Our target is the cell division protein ZapA, from Bacteroidota.

Here is its sequence: MEETININVSLGGIAIPLKVNVSDEANIRKIVKALDEQLIIYSRKYTGQNLQTLLSMLLIEQAITLSKLQQEHLFVEEELGGRLEQILSLFDTQV

And here is our starting antibody Fv, with heavy (HC) and light (LC) chains each numbered sequentially: VH: QVQLQESGPGLVAPSQSLSITCTVSGFSLTNEDVNWVRQPPGKGLEWLGMIGDDGSPSYNSALKSRLSISKDNSKSQVFLKMNSLHTDDTARYYCARGIFFGMDYWGQGTTLTVSS VL: DIVLTQSPASLSASVGETVTITCRASGNIDDYLAWYQQKQGKSPQLLVYYTKYLADGVPSRFSGSGSGTQYSLKINSLQPDDFGSYYCQHVLIDSTTFGGGTKLEIK

Backbone model:
């Protein structure tokens, strides 16, 4: 069982308490910083939008990216699975 | 265009109360936070407090007991009230629109003099 | 509460020089720092937000940098229109504080 710690991160000027694995802390802080910087990009691109709208747009973009990665993962699993079945069938025909 | 304009009494006696109105145009108070900042003559900026787009106020802890911030979304007005005025409260009072990471539009400010 | 200490309190420089103003925070502020310029008799104007991003219309000779507790505003090729007071600000959604200010005077 990995050791956990409580940390605070800031996203969009909002302080968020998180409980994270010690081994993940550095990466989580890096991810949150990257999201903050993306929020700045959005604020410059979509002028006149409030924070709630910009966060919603970022969330939608992240969800779309995740959905695409999940679909690609399933495709790789199906392709690999099919190739393994073909290899296994070659072994079944051996005497 | 985004504009903010403060209006207040100008001169108030010590121990009385201050009421300043910030009238905004070019944006909705349901979408943006508004901050109050004051500047005594020849001195720096001091944040007084804010009211959020959701109507929740936050205050400078040193002044919290004397401050009240409210708004009327339909009138596009934000209200600052301060009780128990001292001569040290003499300053120019600004309202400013908060964007995340800063305050991008400021009113011209209104001067308050606290003197008998 | 976070306290911001600006230095120097005042600074004199000639047109064309490069100047740097610093802002030190009493604790880590995660790059939530803005810079404002205030010319004599005028309202403050946002120059820089999130440490390094220029507000609209701000010339590229202004730049911000820093991390953690140490932040700087740099003005390259100082122009006559740049004199005035400069303030740093720690920005959170429901609280904020300003530095004490730096007065920039043109020689």
């Amino acid at each position: 069982m990995e050791e956990t710690i409580n940390i605070n991160v800031s996203l969009g000027g909002i302080a968020i308490p998180l409980k994270v694995n010690v081994s993940d802390e550095a990466n989580i802080r890096k991810i949150v910083k990257a999201l903050d910087e993306q929020l700045i990009i959005y604020s410059r691109k979509y002028t006149g939008q409030n924070l709630q709208t910009l966060l919603s747009m970022l969330l939608i973009e992240q969800a779309i990216t995740l959905s695409k990665l999940q679909q690609e993962h399933l495709f790789v699993e199906e392709e690999l699975g099919g190739r393994l079945e073909q290899i296994l069938s070659l072994f079944d025909t051996q005497v | 265009q985004v504009q903010l304009q403060e209006s207040g009494p100008g001169l108030v006696a010590p121990s009385q109360s201050l009421s300043i109105t910030c009238t905004v145009s070019g944006f909705s108070l349901t979408n943006e936070d508004v901050n109050w900042v004051r500047q005594p003559p020849g001195k720096g900026l001091e944040w007084l407090g804010m009211i959020g787009d959701d109507g929740s106020p936050s205050y400078n802890s040193a002044l919290k007991s004397r401050l009240s911030i409210s708004k009327d979304n339909s009138k596009s007005q934000v209200f600052l009230k301060m009780n128990s005025l001292h001569t040290d409260d003499t300053a120019r009072y600004y309202c400013a629109r908060g964007i995340f990471f800063g305050m991008d539009y400021w009113g011209q400010g209104t001067t308050l003099t606290v003197s008998s | 509460d976070i306290v911001l200490t600006q230095s120097p309190a005042s600074l004199s420089a000639s047109v064309g020089e490069t100047v740097t103003i610093t802002c030190r925070a009493s604790g880590n502020i995660d790059d939530y720092l803005a810079w404002y310029q205030q010319k004599q008799g005028k309202s403050p104007q946002l120059l820089v937000y999130y440490t390094k991003y220029l507000a609209d219309g701000v010339p590229s000779r202004f730049s911000g940098s820093g991390s953690g507790t140490q932040y700087s505003l740099k003005i390259n090729s100082l122009q006559p229109d740049d004199f005035g007071s400069y303030y740093c600000q720690h920005v959170l959604i429901d609280s904020t504080t300003f530095g004490g200010g730096t007065k920039l005077e043109i020689k």

Every structure and every change in binding we discuss is computed rather than measured.

## Mutant 1: LC Y32H

Let's begin in CDR-L1, where LC Y32 hydrogen-bonds to target D36 and to the backbone of target S10, G12 and G13. We swap it for histidine.

The result is a better predicted binder, which becomes the running best. Histidine keeps the bonds to target S10 and D36 but lets go of the glycines. Elsewhere, LC D30 gains a salt bridge to target R29, while LC Y50 loses hydrogen bonds and HC F101 leaves target I40. Perhaps the smaller ring lets the loop settle closer to that arginine.

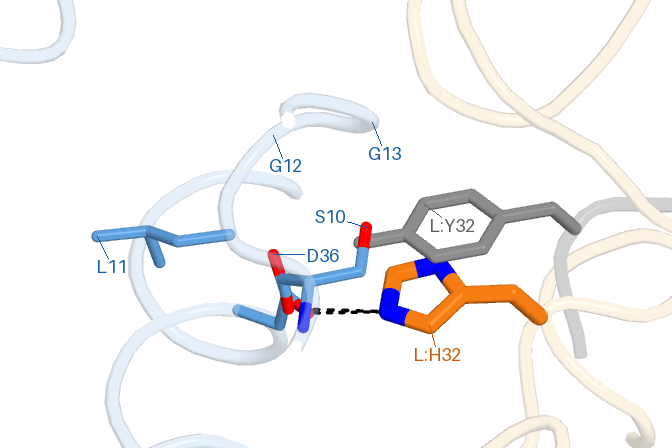
LC Y32H, old side chain in gray and new in orange, with target S10, G12, G13 and D36 in blue. In every panel, a dashed line is a polar contact in that particular model; the discussion ignores those that don't recur across predictions.

## Mutant 2: LC Y49F

Now we take the hydroxyl off LC Y49, a framework residue that hydrogen-bonds to target R44.

Predicted binding is about the same, so we keep tyrosine. Phenylalanine only grazes target I40 and R44, but the LC L54 backbone picks up that arginine and HC F101 returns to target I40. Gains and losses plausibly cancel.

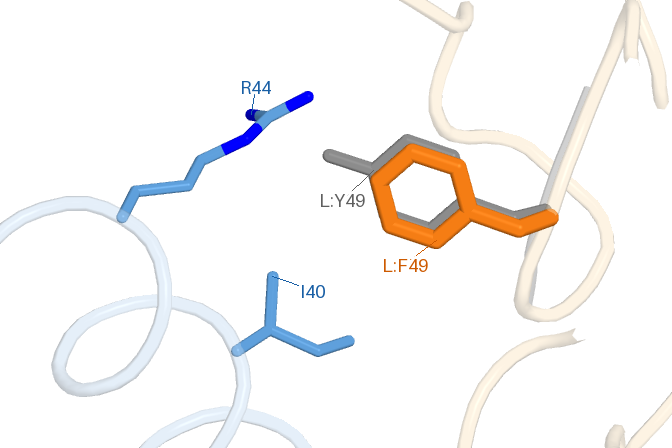
LC Y49F beside target I40 and R44.

## Mutant 3: LC D31K + LC H32Y

LC D31 forms a salt bridge with target K33, and LC H32 bonds to target S10 and D36. Suppose we reverse the charge and restore the tyrosine.

We get a far poorer predicted binder, with no reliable placement on the target. Tyrosine is tolerated in the starting design, so suspicion falls on the new lysine, which would repel target K33.

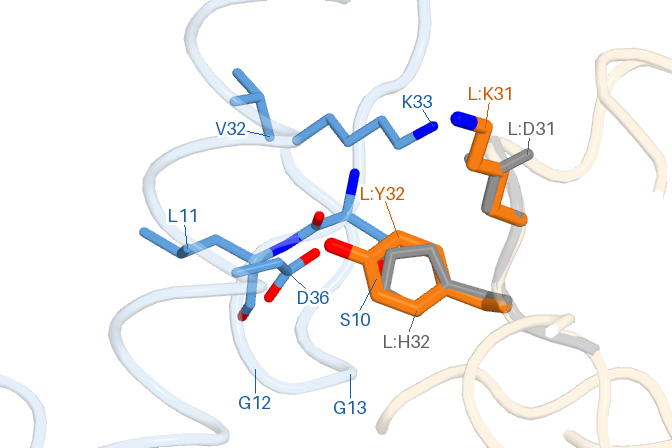
LC D31K + LC H32Y, laid onto the earlier pose, with target S10, K33 and D36.

## Mutant 4: HC F100S + LC Y53H

Next, two aromatics become more polar. HC F100, in CDR-H3, rests against target G12, L39, I40 and S43, while LC Y53, in CDR-L2, leans on target I40.

This pair makes a better predicted binder, and both substitutions join the running best. Serine hydrogen-bonds to the target G12 backbone, and histidine bonds to target E37 while staying against I40. HC F101 now also covers target G12, D36 and L39, possibly because its neighbour has shrunk. We can't say which substitution deserves the credit.

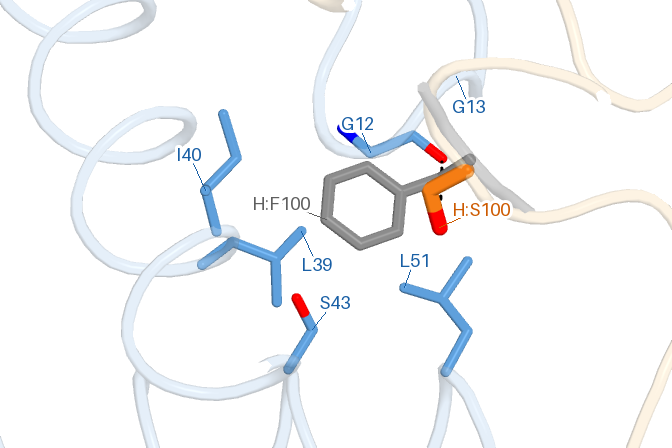
HC F100S with target G12, L39, I40 and S43.

## Mutant 5: LC D30S + LC H53M

LC D30 pairs with target R29, and LC H53 touches target E37 and I40. Here they become serine and methionine.

Predicted binding falls sharply, leaving no trustworthy pose. Serine cannot make the salt bridge and methionine cannot donate the hydrogen bond, so either loss could be responsible.

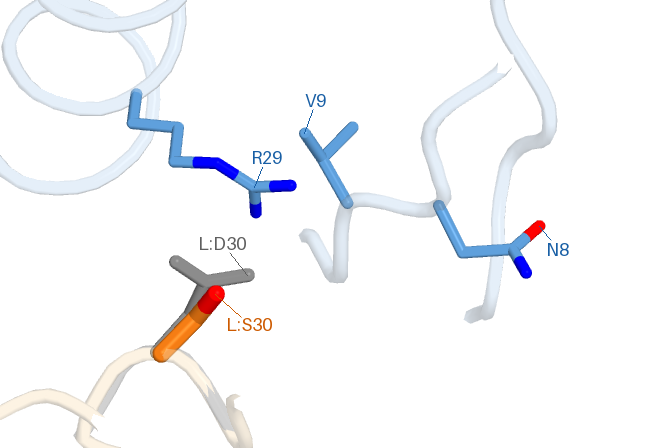
LC D30S, superimposed on the earlier pose, near target N8, V9 and R29.

## Mutant 6: LC Y49R + LC Y50G + LC K52R + LC L92V

LC Y49 contacts target I40 and R44. LC Y50 lies across target K33, D36, E37 and I40, hydrogen-bonding to the aspartate. LC K52 only brushes target E37, and LC L92 skims target S10, G13 and A15.

With all four replaced, this is a far poorer predicted binder, and its position is unresolved. Losing the LC Y50 ring from the target helix seems the likeliest cause, though an arginine near target R44 could also hurt.

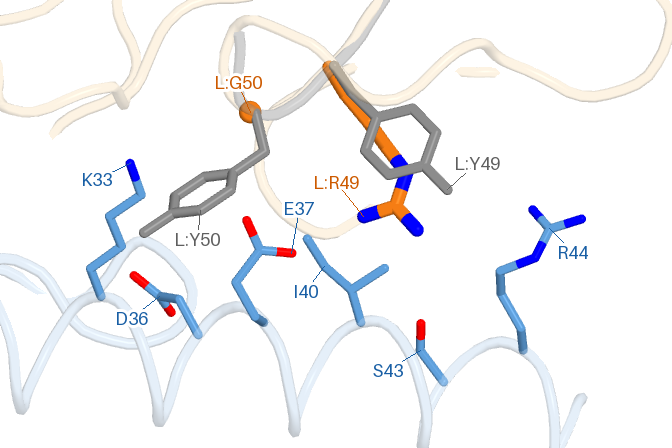
LC Y49R + LC Y50G on the earlier pose, with target K33, D36, E37, I40 and R44.

## Mutant 7: LC D30W + LC I93H

We return to LC D30, the partner of target R29, and also change LC I93 in CDR-L3, which meets target G13 through packing and a backbone-to-backbone hydrogen bond.

The mutant is predicted to bind much more poorly, and no dependable pose emerges. Removing the salt bridge is again a plausible cost, but histidine might also disturb the backbone pairing.

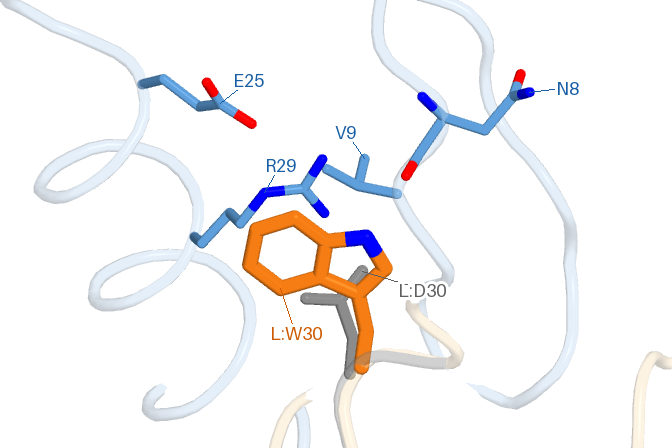
LC D30W, overlaid on the earlier pose, with target N8, V9, E25 and R29.

## Mutant 8: HC S100F + HC F101Y + LC H32Y + LC I93L

Two reversions come with two conservative swaps. HC S100 bonds to target G12, and HC F101 covers target G12, D36, L39 and I40. LC H32 holds target S10 and D36, and LC I93 holds target G13.

Together they give a poorer predicted binder, which we set aside. The restored rings make contacts much like their earlier ones, and leucine keeps the backbone bond. HC Y101, however, merely grazes target S43. The bulky HC F100 may be crowding it off the helix.

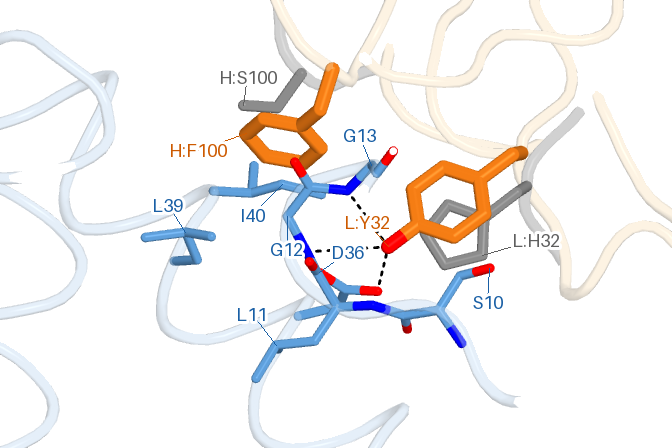
HC S100F + LC H32Y with target S10, G12, G13, D36, L39 and I40.

## Mutant 9: HC D53H

Over in CDR-H2, HC D53 lies just within reach of target N50. What does histidine do here?

It leaves predicted binding essentially unchanged, and the running best stands. Histidine makes the same glancing contact, and although LC H32 adds a bond to target S10, this position seems peripheral.

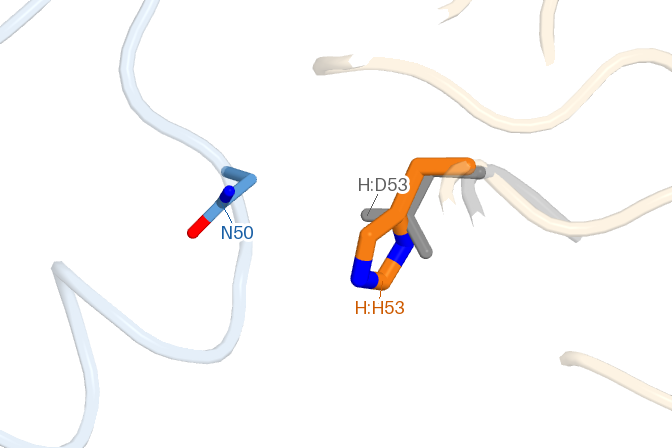
HC D53H next to target N50.

## Mutant 10: HC F101L

The HC F101 ring sits against target G12, D36, L39 and I40. Leucine keeps the position hydrophobic, with a different shape.

That alone produces a far poorer predicted binder, one that cannot be placed with confidence. Hydrophobicity apparently isn't enough: this patch seems to need a broad, flat ring.

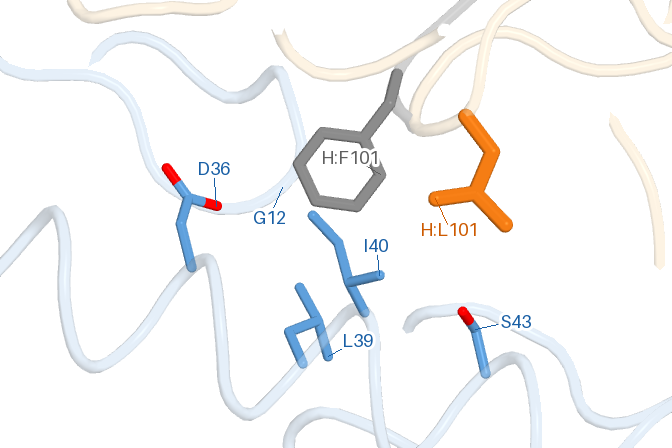
HC F101L with target G12, D36, L39 and I40.

## Mutant 11: LC H53K + LC D56E

Both sites are in CDR-L2. LC H53 bonds to target E37 and touches I40, while LC D56 forms a salt bridge with target R44.

Predicted binding is much poorer. Lysine still touches target I40 but makes no bond to E37, and glutamate finds no stable partner. The charges look suitable, so the trouble is probably reach and geometry.

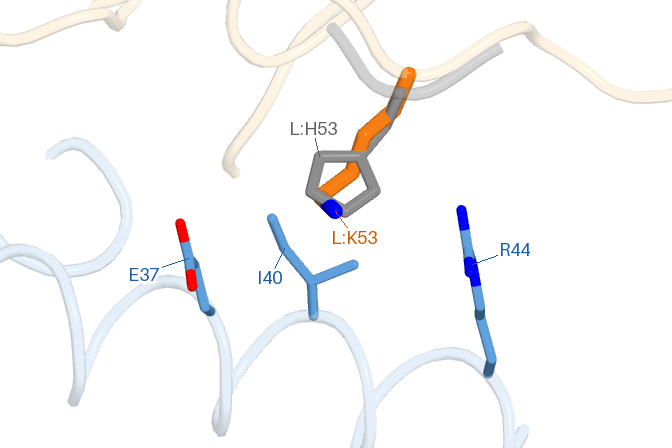
LC H53K with target E37, I40 and R44.

## Mutant 12: HC S100D

HC S100 nestles against target G12 and bonds to its backbone. We try aspartate.

This one is a poorer predicted binder, so serine stays. Aspartate gives up the glycine and lies against target L51 instead. It probably suffers both from lacking serine's donor hydroxyl and from bringing charge to a greasy surface.

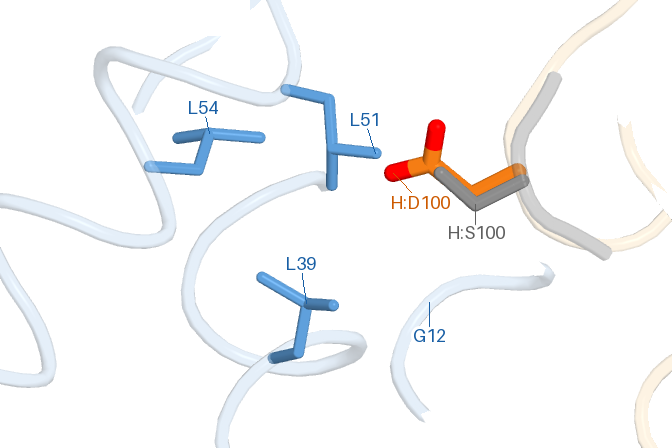
HC S100D among target G12, L39, L51 and L54.

## Mutant 13: HC S100H + LC H53L + LC D56Q + LC L92Q

Here HC S100 bonds to target G12, LC H53 to target E37, and LC D56 to target R44. LC L92 has only faint contact around target G13.

Replacing them yields a far poorer predicted binder with no credible pose. Several polar links may break together, and we can't separate their effects.

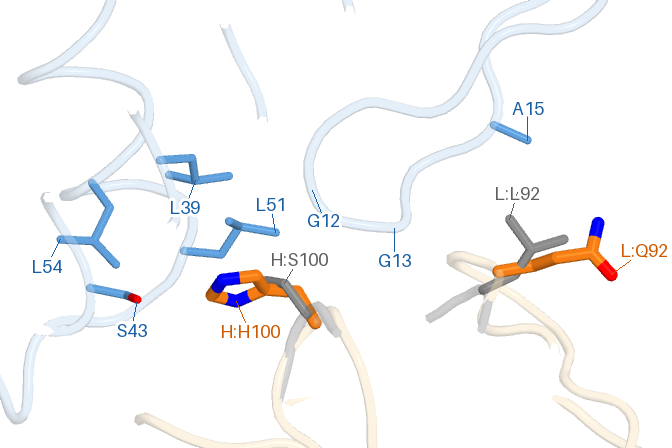
HC S100H + LC L92Q, placed on the earlier pose, with target G12, G13, A15, L39 and L51.

## Mutant 14: HC T30Y + LC D30K

HC T30, in CDR-H1, scarcely reaches target N50, whereas LC D30 is salt-bridged to target R29. They become tyrosine and lysine.

Predicted binding drops steeply, and the pose is uncertain. Lysine facing arginine suggests repulsion. Every replacement of LC D30 so far accompanies a large loss, though always alongside another substitution.

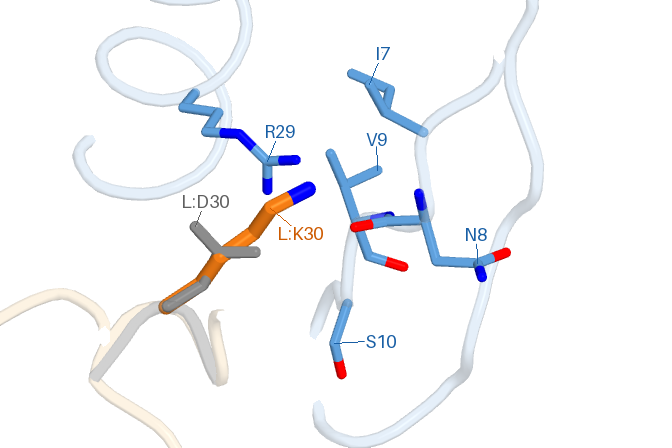
LC D30K, mapped onto the earlier pose, near target N8, V9, S10 and R29.

## Mutant 15: HC T30L + HC D33G + HC F101Y + LC Y49F

HC T30 brushes target N50, and HC D33 has no consistent partner. HC F101 covers target G12, D36, L39 and I40, while LC Y49 touches target I40 and bonds to R44.

Out comes a better predicted binder, and all four substitutions enter the running best. HC Y101 keeps the ring's packing and hydrogen-bonds to both the side chain and backbone of target D36. LC F49 rests on target I40 and R44, and the LC L54 backbone bonds to that arginine. HC L30 and HC G33 contribute little direct contact, though HC N31 now meets target G48.

The tyrosine's bonds are an attractive explanation, but nothing isolates them. Notice that the same tyrosine hardly engages in mutant 8, so it may depend on having a small serine next door.

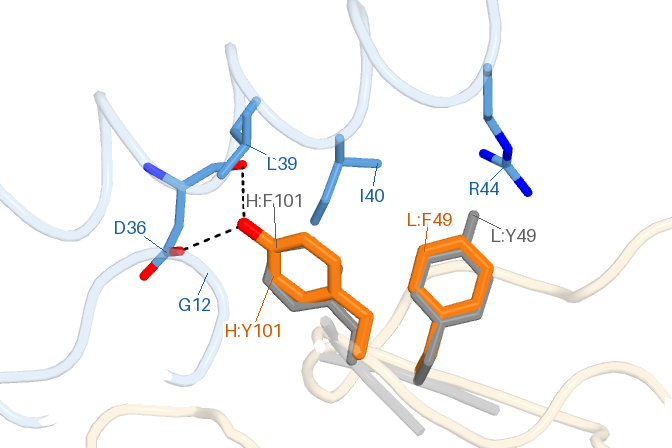
HC F101Y + LC Y49F with target G12, D36, L39, I40 and R44.

## Mutant 16: LC N28T

LC N28, in CDR-L1, makes only passing contact with target R29. We substitute threonine.

It is neither a better nor a poorer predicted binder, so asparagine remains. Threonine is just as loosely engaged, which probably explains the indifference.

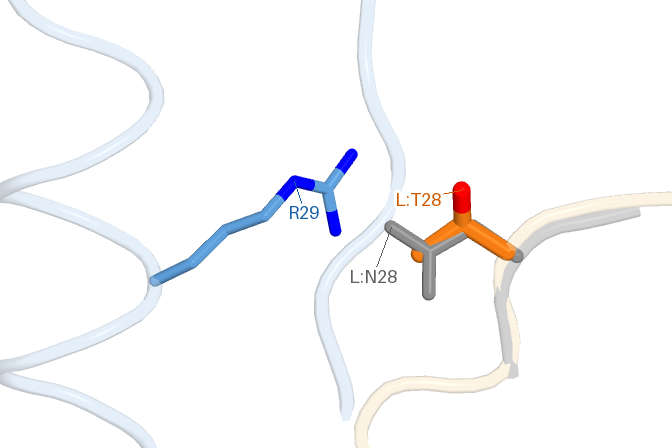
LC N28T beside target R29.

## What this target wants

Our overall best is mutant 15, a far better predicted binder than the start, with a confidently modelled interface. It carries HC T30L + HC D33G + HC F100S + HC F101Y + LC Y32H + LC Y49F + LC Y53H.

Here is its sequence: VH: QVQLQESGPGLVAPSQSLSITCTVSGFSLLNEGVNWVRQPPGKGLEWLGMIGDDGSPSYNSALKSRLSISKDNSKSQVFLKMNSLHTDDTARYYCARGISYGMDYWGQGTTLTVSS VL: DIVLTQSPASLSASVGETVTITCRASGNIDDHLAWYQQKQGKSPQLLVFYTKHLADGVPSRFSGSGSGTQYSLKINSLQPDDFGSYYCQHVLIDSTTFGGGTKLEIK

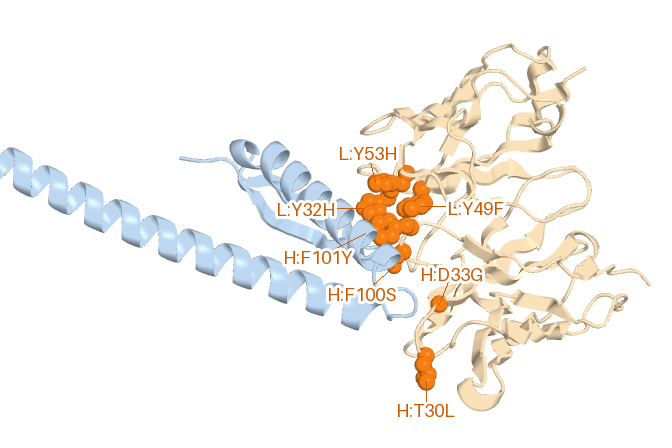
The whole final complex, target in pale blue and binder in pale orange, with side chains that differ from the start as orange spheres.

So what do the predictions favor? First, aromatic rings on the target helix around D36 and I40: tyrosines at HC 101 and LC 50, which both pack and hydrogen-bond, with phenylalanine or tyrosine at LC 49.

Second, they favor compact polar partners: serine at HC 100 for the target G12 backbone, histidine at LC 32 for target S10 and D36, and histidine at LC 53 for target E37. LC I93 adds a backbone bond to target G13.

Third, they favor aspartates at LC 30 and LC 31, facing target R29 and K33.

They disfavor leucine at HC 101 and aspartate at HC 100. Less directly, through combined substitutions, they also warn against bulk at HC 100, stripping the ring from LC 50, replacing LC H53, and removing or reversing those CDR-L1 charges.